Target, a bacterial cytoplasmic protein: MKYISQIMLFLFILLFLSNKSNAQDAVKVDPEHYKVEFENDQVRVLRITYGPGEKSVMHSHSEGVVVELTDGTTKMTFPDGTSKEMSSKAGDVGWAPAGKHQPENLSDKPFEVIQIELKTKKEN

Starting design, a 65-residue minibinder: NEEVRRLYFLYRYYKEKGMDREVAETLTKLLAAIVRKEDKEGYDVIPDLVRDFVIYKERVEREEQ

The two are predicted to dock like this:
Amino acid sequence: MKYISQIMLFLFILLFLSNKSNAQDAVKVDPEHYKVEFENDQVRVLRITYGPGEKSVMHSHSEGVVVELTDGTTKMTFPDGTSKEMSSKAGDVGWAPAGKHQPENLSDKPFEVIQIELKTKKEN
Amino acid sequence: NEEVRRLYFLYRYYKEKGMDREVAETLTKLLAAIVRKEDKEGYDVIPDLVRDFVIYKERVEREEQ
Repeated sequence: MKYISQIMLFLFILLFLSNKSNAQDAVKVDPEHYKVEFENDQVRVLRITYGPGEKSVMHSHSEGVVVELTDGTTKMTFPDGTSKEMSSKAGDVGWAPAGKHQPENLSDKPFEVIQIELKTKKEN
Repeated sequence: NEEVRRLYFLYRYYKEKGMDREVAETLTKLLAAIVRKEDKEGYDVIPDLVRDFVIYKERVEREEQ
């Protein structure tokens, strides 16, 4: 039974590793949809564009503010497999907590958003 | 940009008067105007505006429970 115990422990460790998401920064994993428009030591401003029906891969981002530039409908899929359909109007502003999601543009027109990501505080 | 300057004045005015709902509403318009018009001077104040947006939006949401 000791050999079975070691195999069980090894499999248990693999399960812990597989539970960790390796989601990466949106700009690094999807540079075609996520472009840096402005950056200093306090914020990074992303211009985010999706063509009709386009979607990204699962990615993460820091907390910040989202400014919707277009009317539209998006589907957000989360790491637990659930999803939510969201409608937006140009000029909408909202808080986006840090987290992971996979966006999809459900509209037949381009989707454009500005995301203002807050950086970890830098002391000078 | 005249629209950004007008909204910035209103934001400060409402903040000074303690008009929390009006601060939150004005910040929404101000942030949108700065990024839509690509106002470089406005980008410098974005961190402060985002901080206040969070504070005042949270206050307004508590009042409307």

The site lies mostly on the target's β-strands. Its hydrophobic residues include Phe38, Val43, Val65, Val67, Val93, Trp95, Ile114, Ile116 and Leu118, and its polar ones include Glu37, Gln42, Arg47 and Glu63. The binder meets them with its second and third helices and the loop between. All structures and binding outcomes here come from computation, with no experimental measurement behind them.

We begin with F53Y: relative to the starting design, predicted binding is about unchanged. In helix 3, the binder's Phe53 rests on target Val93 and Gly94, while tyrosine lies against Val65 and Val93. The added hydroxyl seems to be tolerated without benefit, and Phe53 stays.

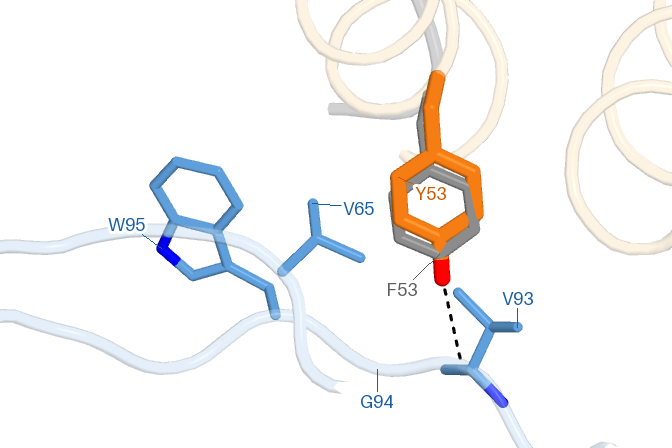
F53Y, with the old side chain in gray, the new one in orange, and target Val65, Val93, Gly94 and Trp95 in blue. Each close-up shows one of several predicted models, with close polar atoms joined by dashes; the discussion ignores those that don't recur across predictions.

The I46G variant, set against the running best, is a weaker predicted binder. The binder's Ile46, also in helix 3, leans on target Ile116, whereas the glycine cannot be placed with confidence. Removing the side chain probably costs both hydrophobic contact and helix stability, so Ile46 is kept.

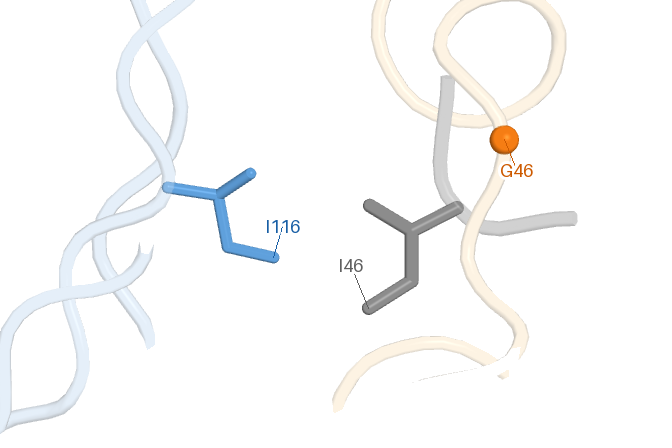
I46G beside target Ile116.

Carrying V54K, the binder is predicted to bind far more strongly than the running best. Its Val54 touches only target Trp95. Lysine keeps that contact and adds a salt bridge to target Glu63, a plausible fit for a long aliphatic chain ending in a positive charge. Elsewhere in helix 3, Val50 gains contact with target Trp95, and Arg51 a hydrogen bond to target Gln42. This variant becomes the running best.

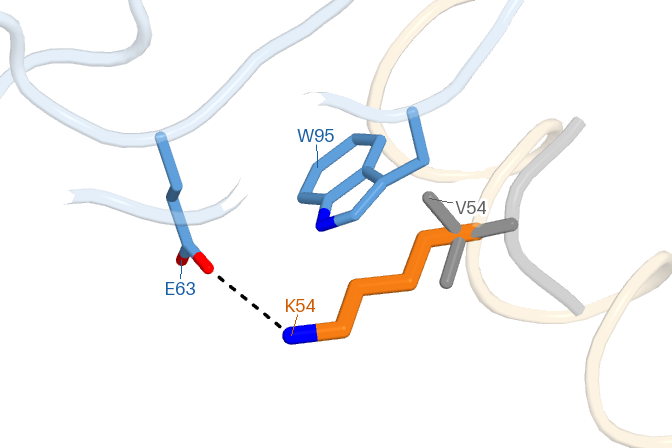
V54K with target Glu63 and Trp95.

The modelled complex bearing F53M is looser than that of the running best. The binder's Phe53 now covers target Val65, Val93, Gly94 and Trp95, but methionine reaches only the two valines. Binder Val50 also loses target Ile116, and binder Arg51 its hydrogen bond. A broad ring apparently covers this patch better than a flexible chain, and Phe53 remains.

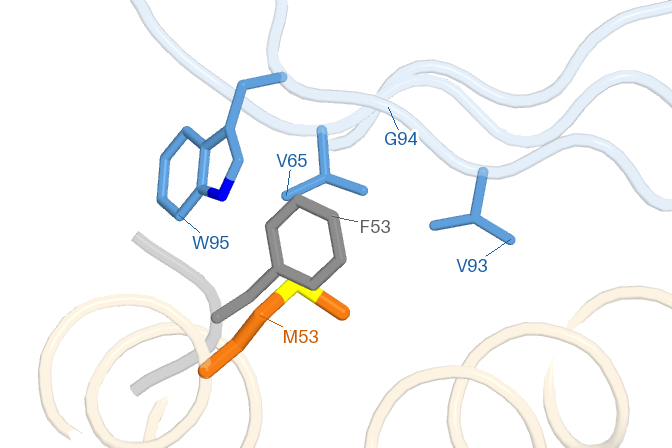
F53M with target Val65, Val93, Gly94 and Trp95.

Next is R51N; relative to the running best, predicted binding deteriorates. The binder's Arg51 hydrogen-bonds to target Gln42, while asparagine merely grazes target Leu118. The shorter side chain probably lacks the reach to engage the target, so arginine stays.

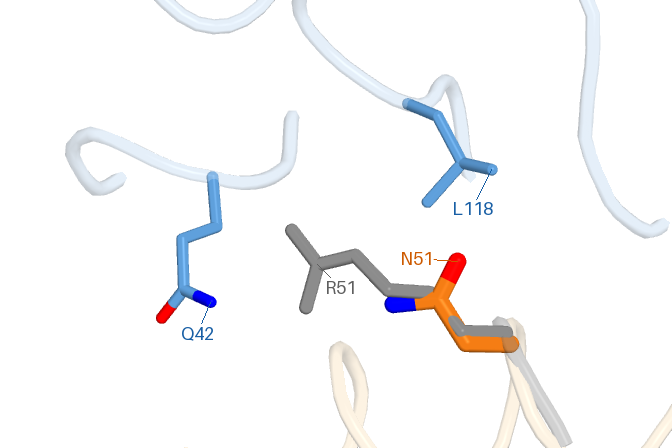
R51N near target Gln42 and Leu118.

The K54D variant is computed to be a far weaker binder than the running best. Aspartate still touches target Trp95, but the salt bridge to target Glu63 disappears, as does the hydrogen bond from binder Arg51. Placing a carboxylate near a glutamate likely turns attraction into repulsion. Lys54 is retained.

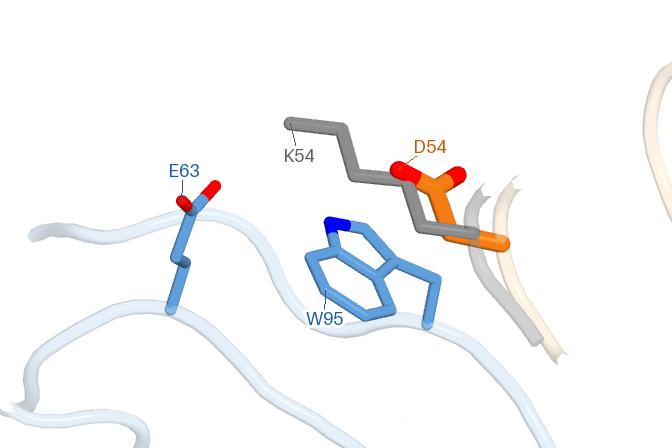
K54D with target Glu63 and Trp95.

With I46L, the design is expected to bind more strongly than the running best. Both isomers sit against target Ile116, so the contacts do not explain the gain. Leucine's greater preference for helices may contribute. Leu46 is carried forward alongside Lys54.

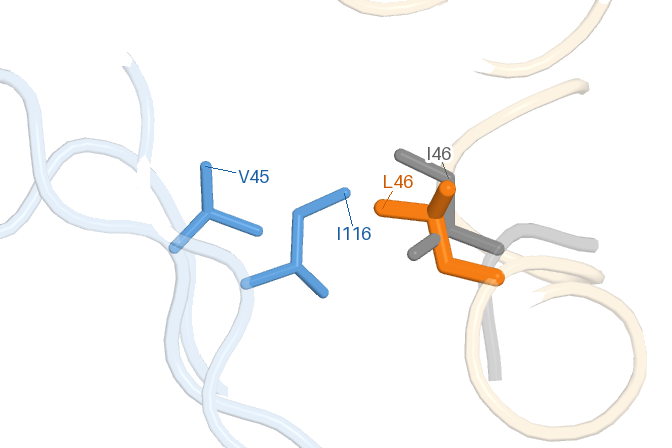
I46L near target Val45 and Ile116.

The complex bearing T28N is predicted to be about as tight as the running best. In helix 2, the binder's Thr28 rests on target Val93, which asparagine only brushes. That contact seems to matter little, and Thr28 stays.

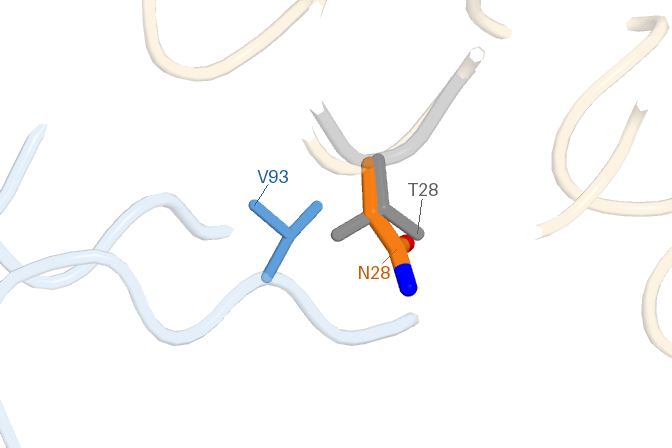
T28N beside target Val93.

For K57M, computed binding is essentially unchanged from the running best. The binder's Lys57 only skims target Gly94 and Trp95, and methionine makes no lasting contact. The position appears peripheral, and the substitution is not kept.

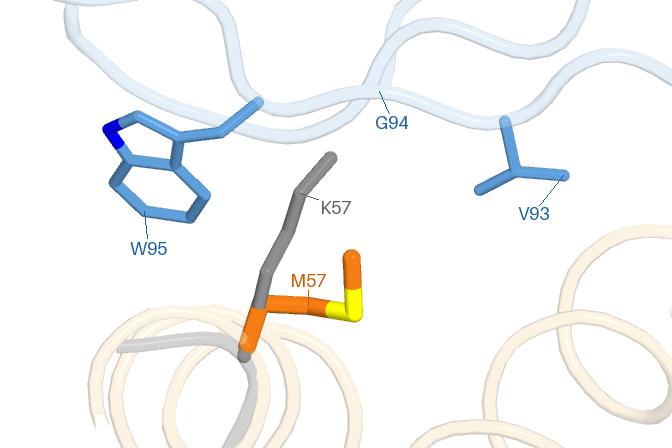
K57M near target Val93, Gly94 and Trp95.

The V50I variant, set against the running best, is a weaker predicted binder. Valine and isoleucine both contact target Gly64, Val65, Trp95, Ile116 and Leu118, and binder Val35 even gains contact with target Ile116. These contacts do not account for the loss, although an extra carbon may be awkward in so enclosed a position. Val50 stays.

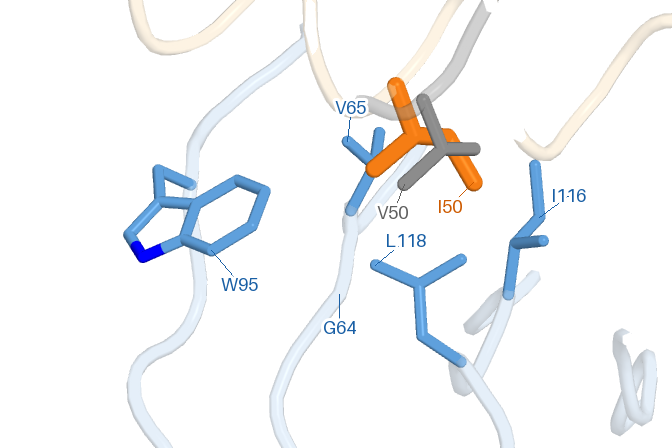
V50I among target Gly64, Val65, Trp95, Ile116 and Leu118.

Carrying E38Q+Y43R, the binder is expected to bind much like the running best. Its loop residue Glu38 forms a salt bridge with target Arg47 but lies near the like charge of target Glu37; glutamine scarcely touches either. At binder position 43, arginine keeps tyrosine's contact with target Phe38 but loses its hydrogen bond to Glu37. Binder Val35 gains target Ile116. Lost attractions and relieved repulsion may cancel, and neither substitution is kept.

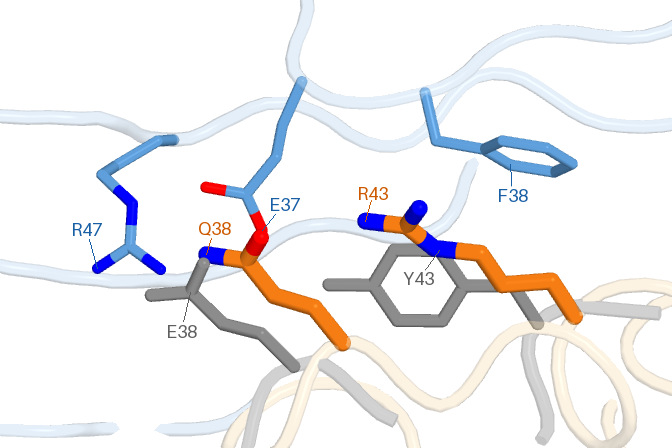
E38Q+Y43R with target Glu37, Phe38 and Arg47.

The modelled complex bearing D44E+P47G is tighter than that of the running best. The binder's Asp44 has no stable partner on the target, whereas the longer glutamate reaches target Phe38. Binder Pro47 sits against target Gln42 and Val43; glycine only grazes these and Leu118, while binder Leu46 gains contact with Val43. Removing proline may let helix 3 settle differently, but the credit cannot be divided between the substitutions. Both enter the running best.

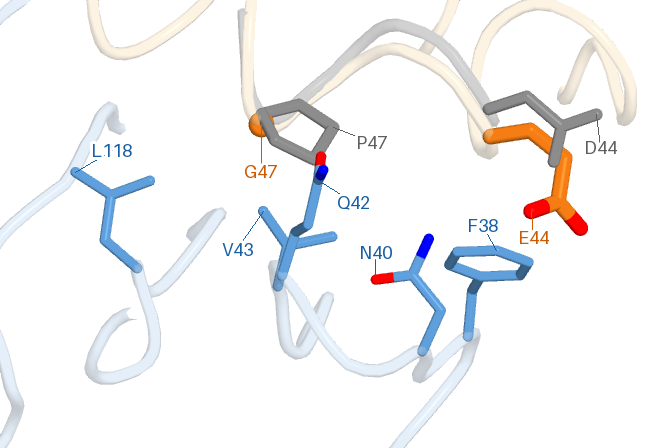
D44E+P47G with target Phe38, Asn40, Gln42, Val43 and Leu118.

T28N returns on this new background, and predicted binding remains about the same. Asparagine again gives up most of threonine's contact with target Val93 at no evident cost. The binder keeps Thr28.

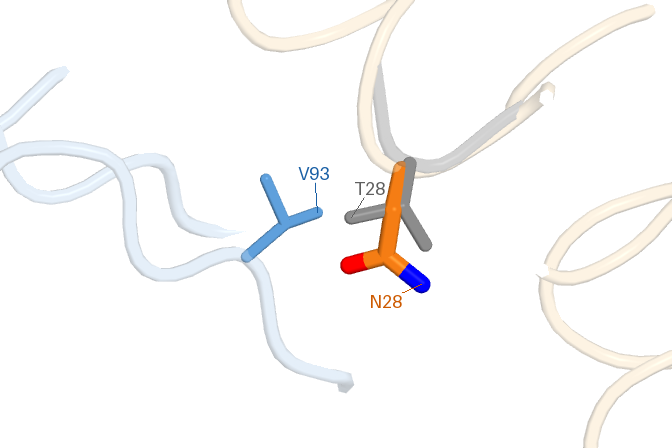
T28N next to target Val93.

The Y43V variant is computed to be a weaker binder than the running best. The binder's Tyr43 lies against target Glu37 and Phe38 and hydrogen-bonds to the former; valine retains only Phe38. Binder Leu31 also loses target Val93, and binder Glu44 loses Phe38. A short, β-branched residue may suit both this surface and the helix poorly, so Tyr43 stays.

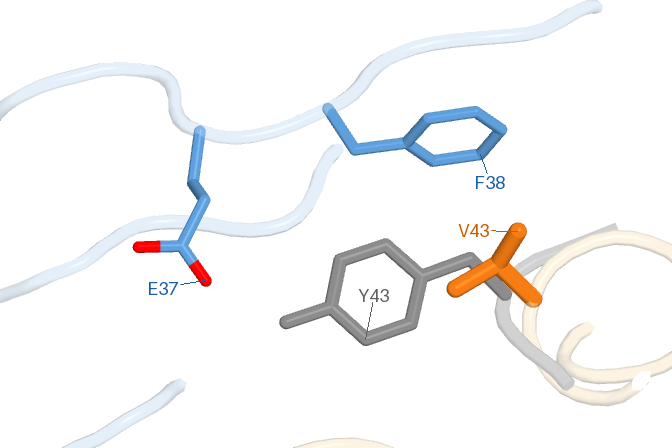
Y43V with target Glu37 and Phe38.

With Y43M+E44L, the design is predicted to bind about as well as the running best. Methionine keeps target Phe38 but loses Glu37, and leucine exchanges glutamate's contact with Phe38 for a light touch on target Phe38 and Asn40. Binder Val35 gains target Ile116, while binder Leu31 loses target Val93. Side-chain length may matter more at position 43 than the hydrogen bond, though the paired substitution clouds that inference. Neither is kept.

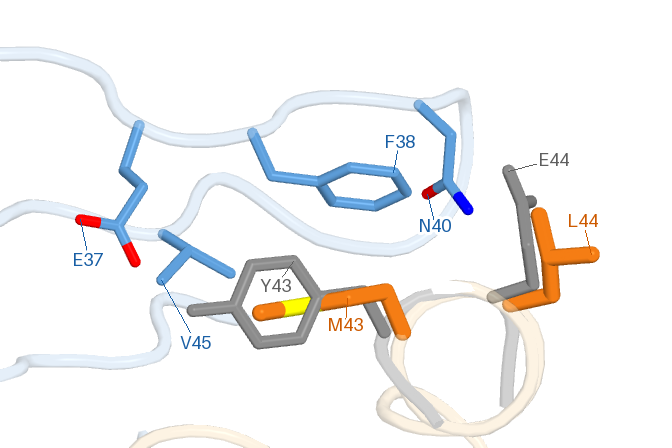
Y43M+E44L near target Glu37, Phe38, Asn40 and Val45.

The complex bearing V50Q is expected to be looser than that of the running best. Glutamine keeps valine's contacts except target Gly64 and adds hydrogen bonds to the backbone of target Val65 and Ile116. However, binder Lys54 loses its salt bridge, and binder Leu31 its contact with target Val93. The new bonds probably do not repay the cost of fitting a larger, polar group among hydrophobic residues. Val50 remains.

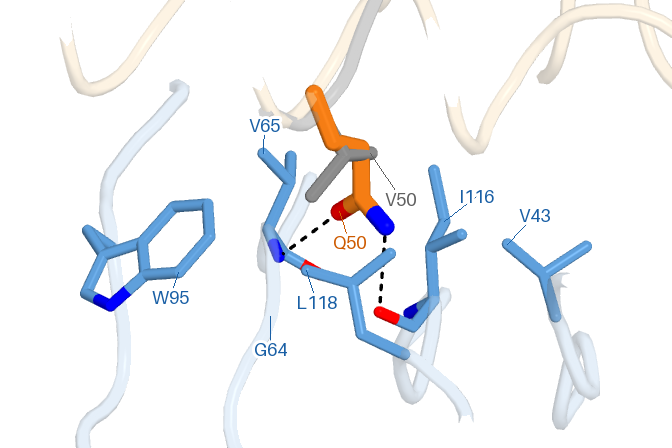
V50Q among target Val43, Gly64, Val65, Trp95, Ile116 and Leu118.

V50I is tried again; relative to the present running best, predicted binding is about unchanged. Isoleucine keeps target Val65, Ile116 and Leu118 but loses Gly64 and Trp95, while binder Glu44 gains a backbone hydrogen bond with target Asn40. The effect of this substitution seems to depend on its surroundings, and it is not adopted.

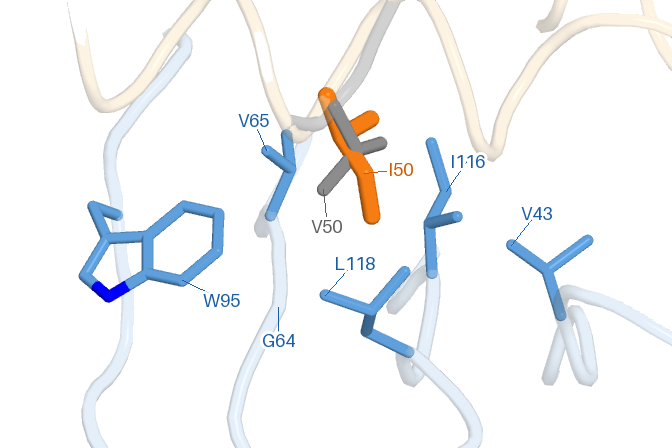
V50I among target Val43, Gly64, Val65, Trp95, Ile116 and Leu118.

The best design overall carries D44E+I46L+P47G+V54K. Its interface is modelled with confidence, and it is predicted to bind far better than the start.

Final design: NEEVRRLYFLYRYYKEKGMDREVAETLTKLLAAIVRKEDKEGYEVLGDLVRDFKIYKERVEREEQ

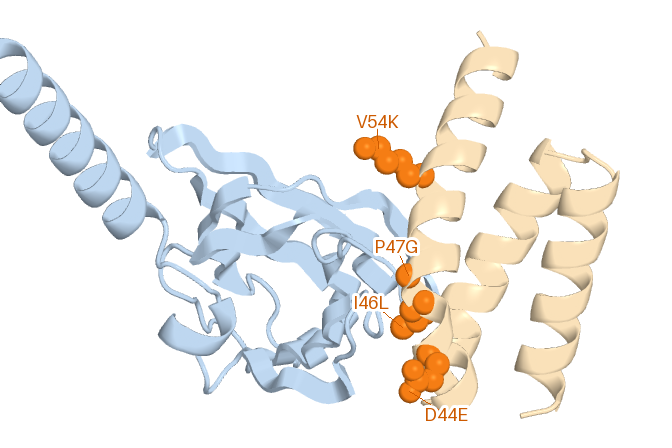
The whole final complex, with the target in pale blue, the binder in pale orange, and side chains that differ from the start as orange spheres.

Against this target, the predictions favor a helix that lays hydrophobic side chains across the strands: leucine at binder position 46 against target Val43 and Ile116, a compact valine at 50 amid target Val65, Trp95, Ile116 and Leu118, and an aromatic ring at 53 over target Val65 and Val93. The strongest preference is for lysine at 54, lying against target Trp95 and pairing with Glu63.

Around this core, they favor a long side chain such as tyrosine at binder position 43, arginine at 51 (which finally rests on target Leu118), and Glu44 with Gly47 as a pair. The binder's Leu31 and Val35 add hydrophobic contacts but are never varied, while positions 28 and 57 tolerate the substitutions tried. The predictions argue most against a negative charge at 54, and also against glycine at 46, glutamine at 50, methionine at 53, and short side chains at 43 or 51. Extra bulk at 50 is neutral at best.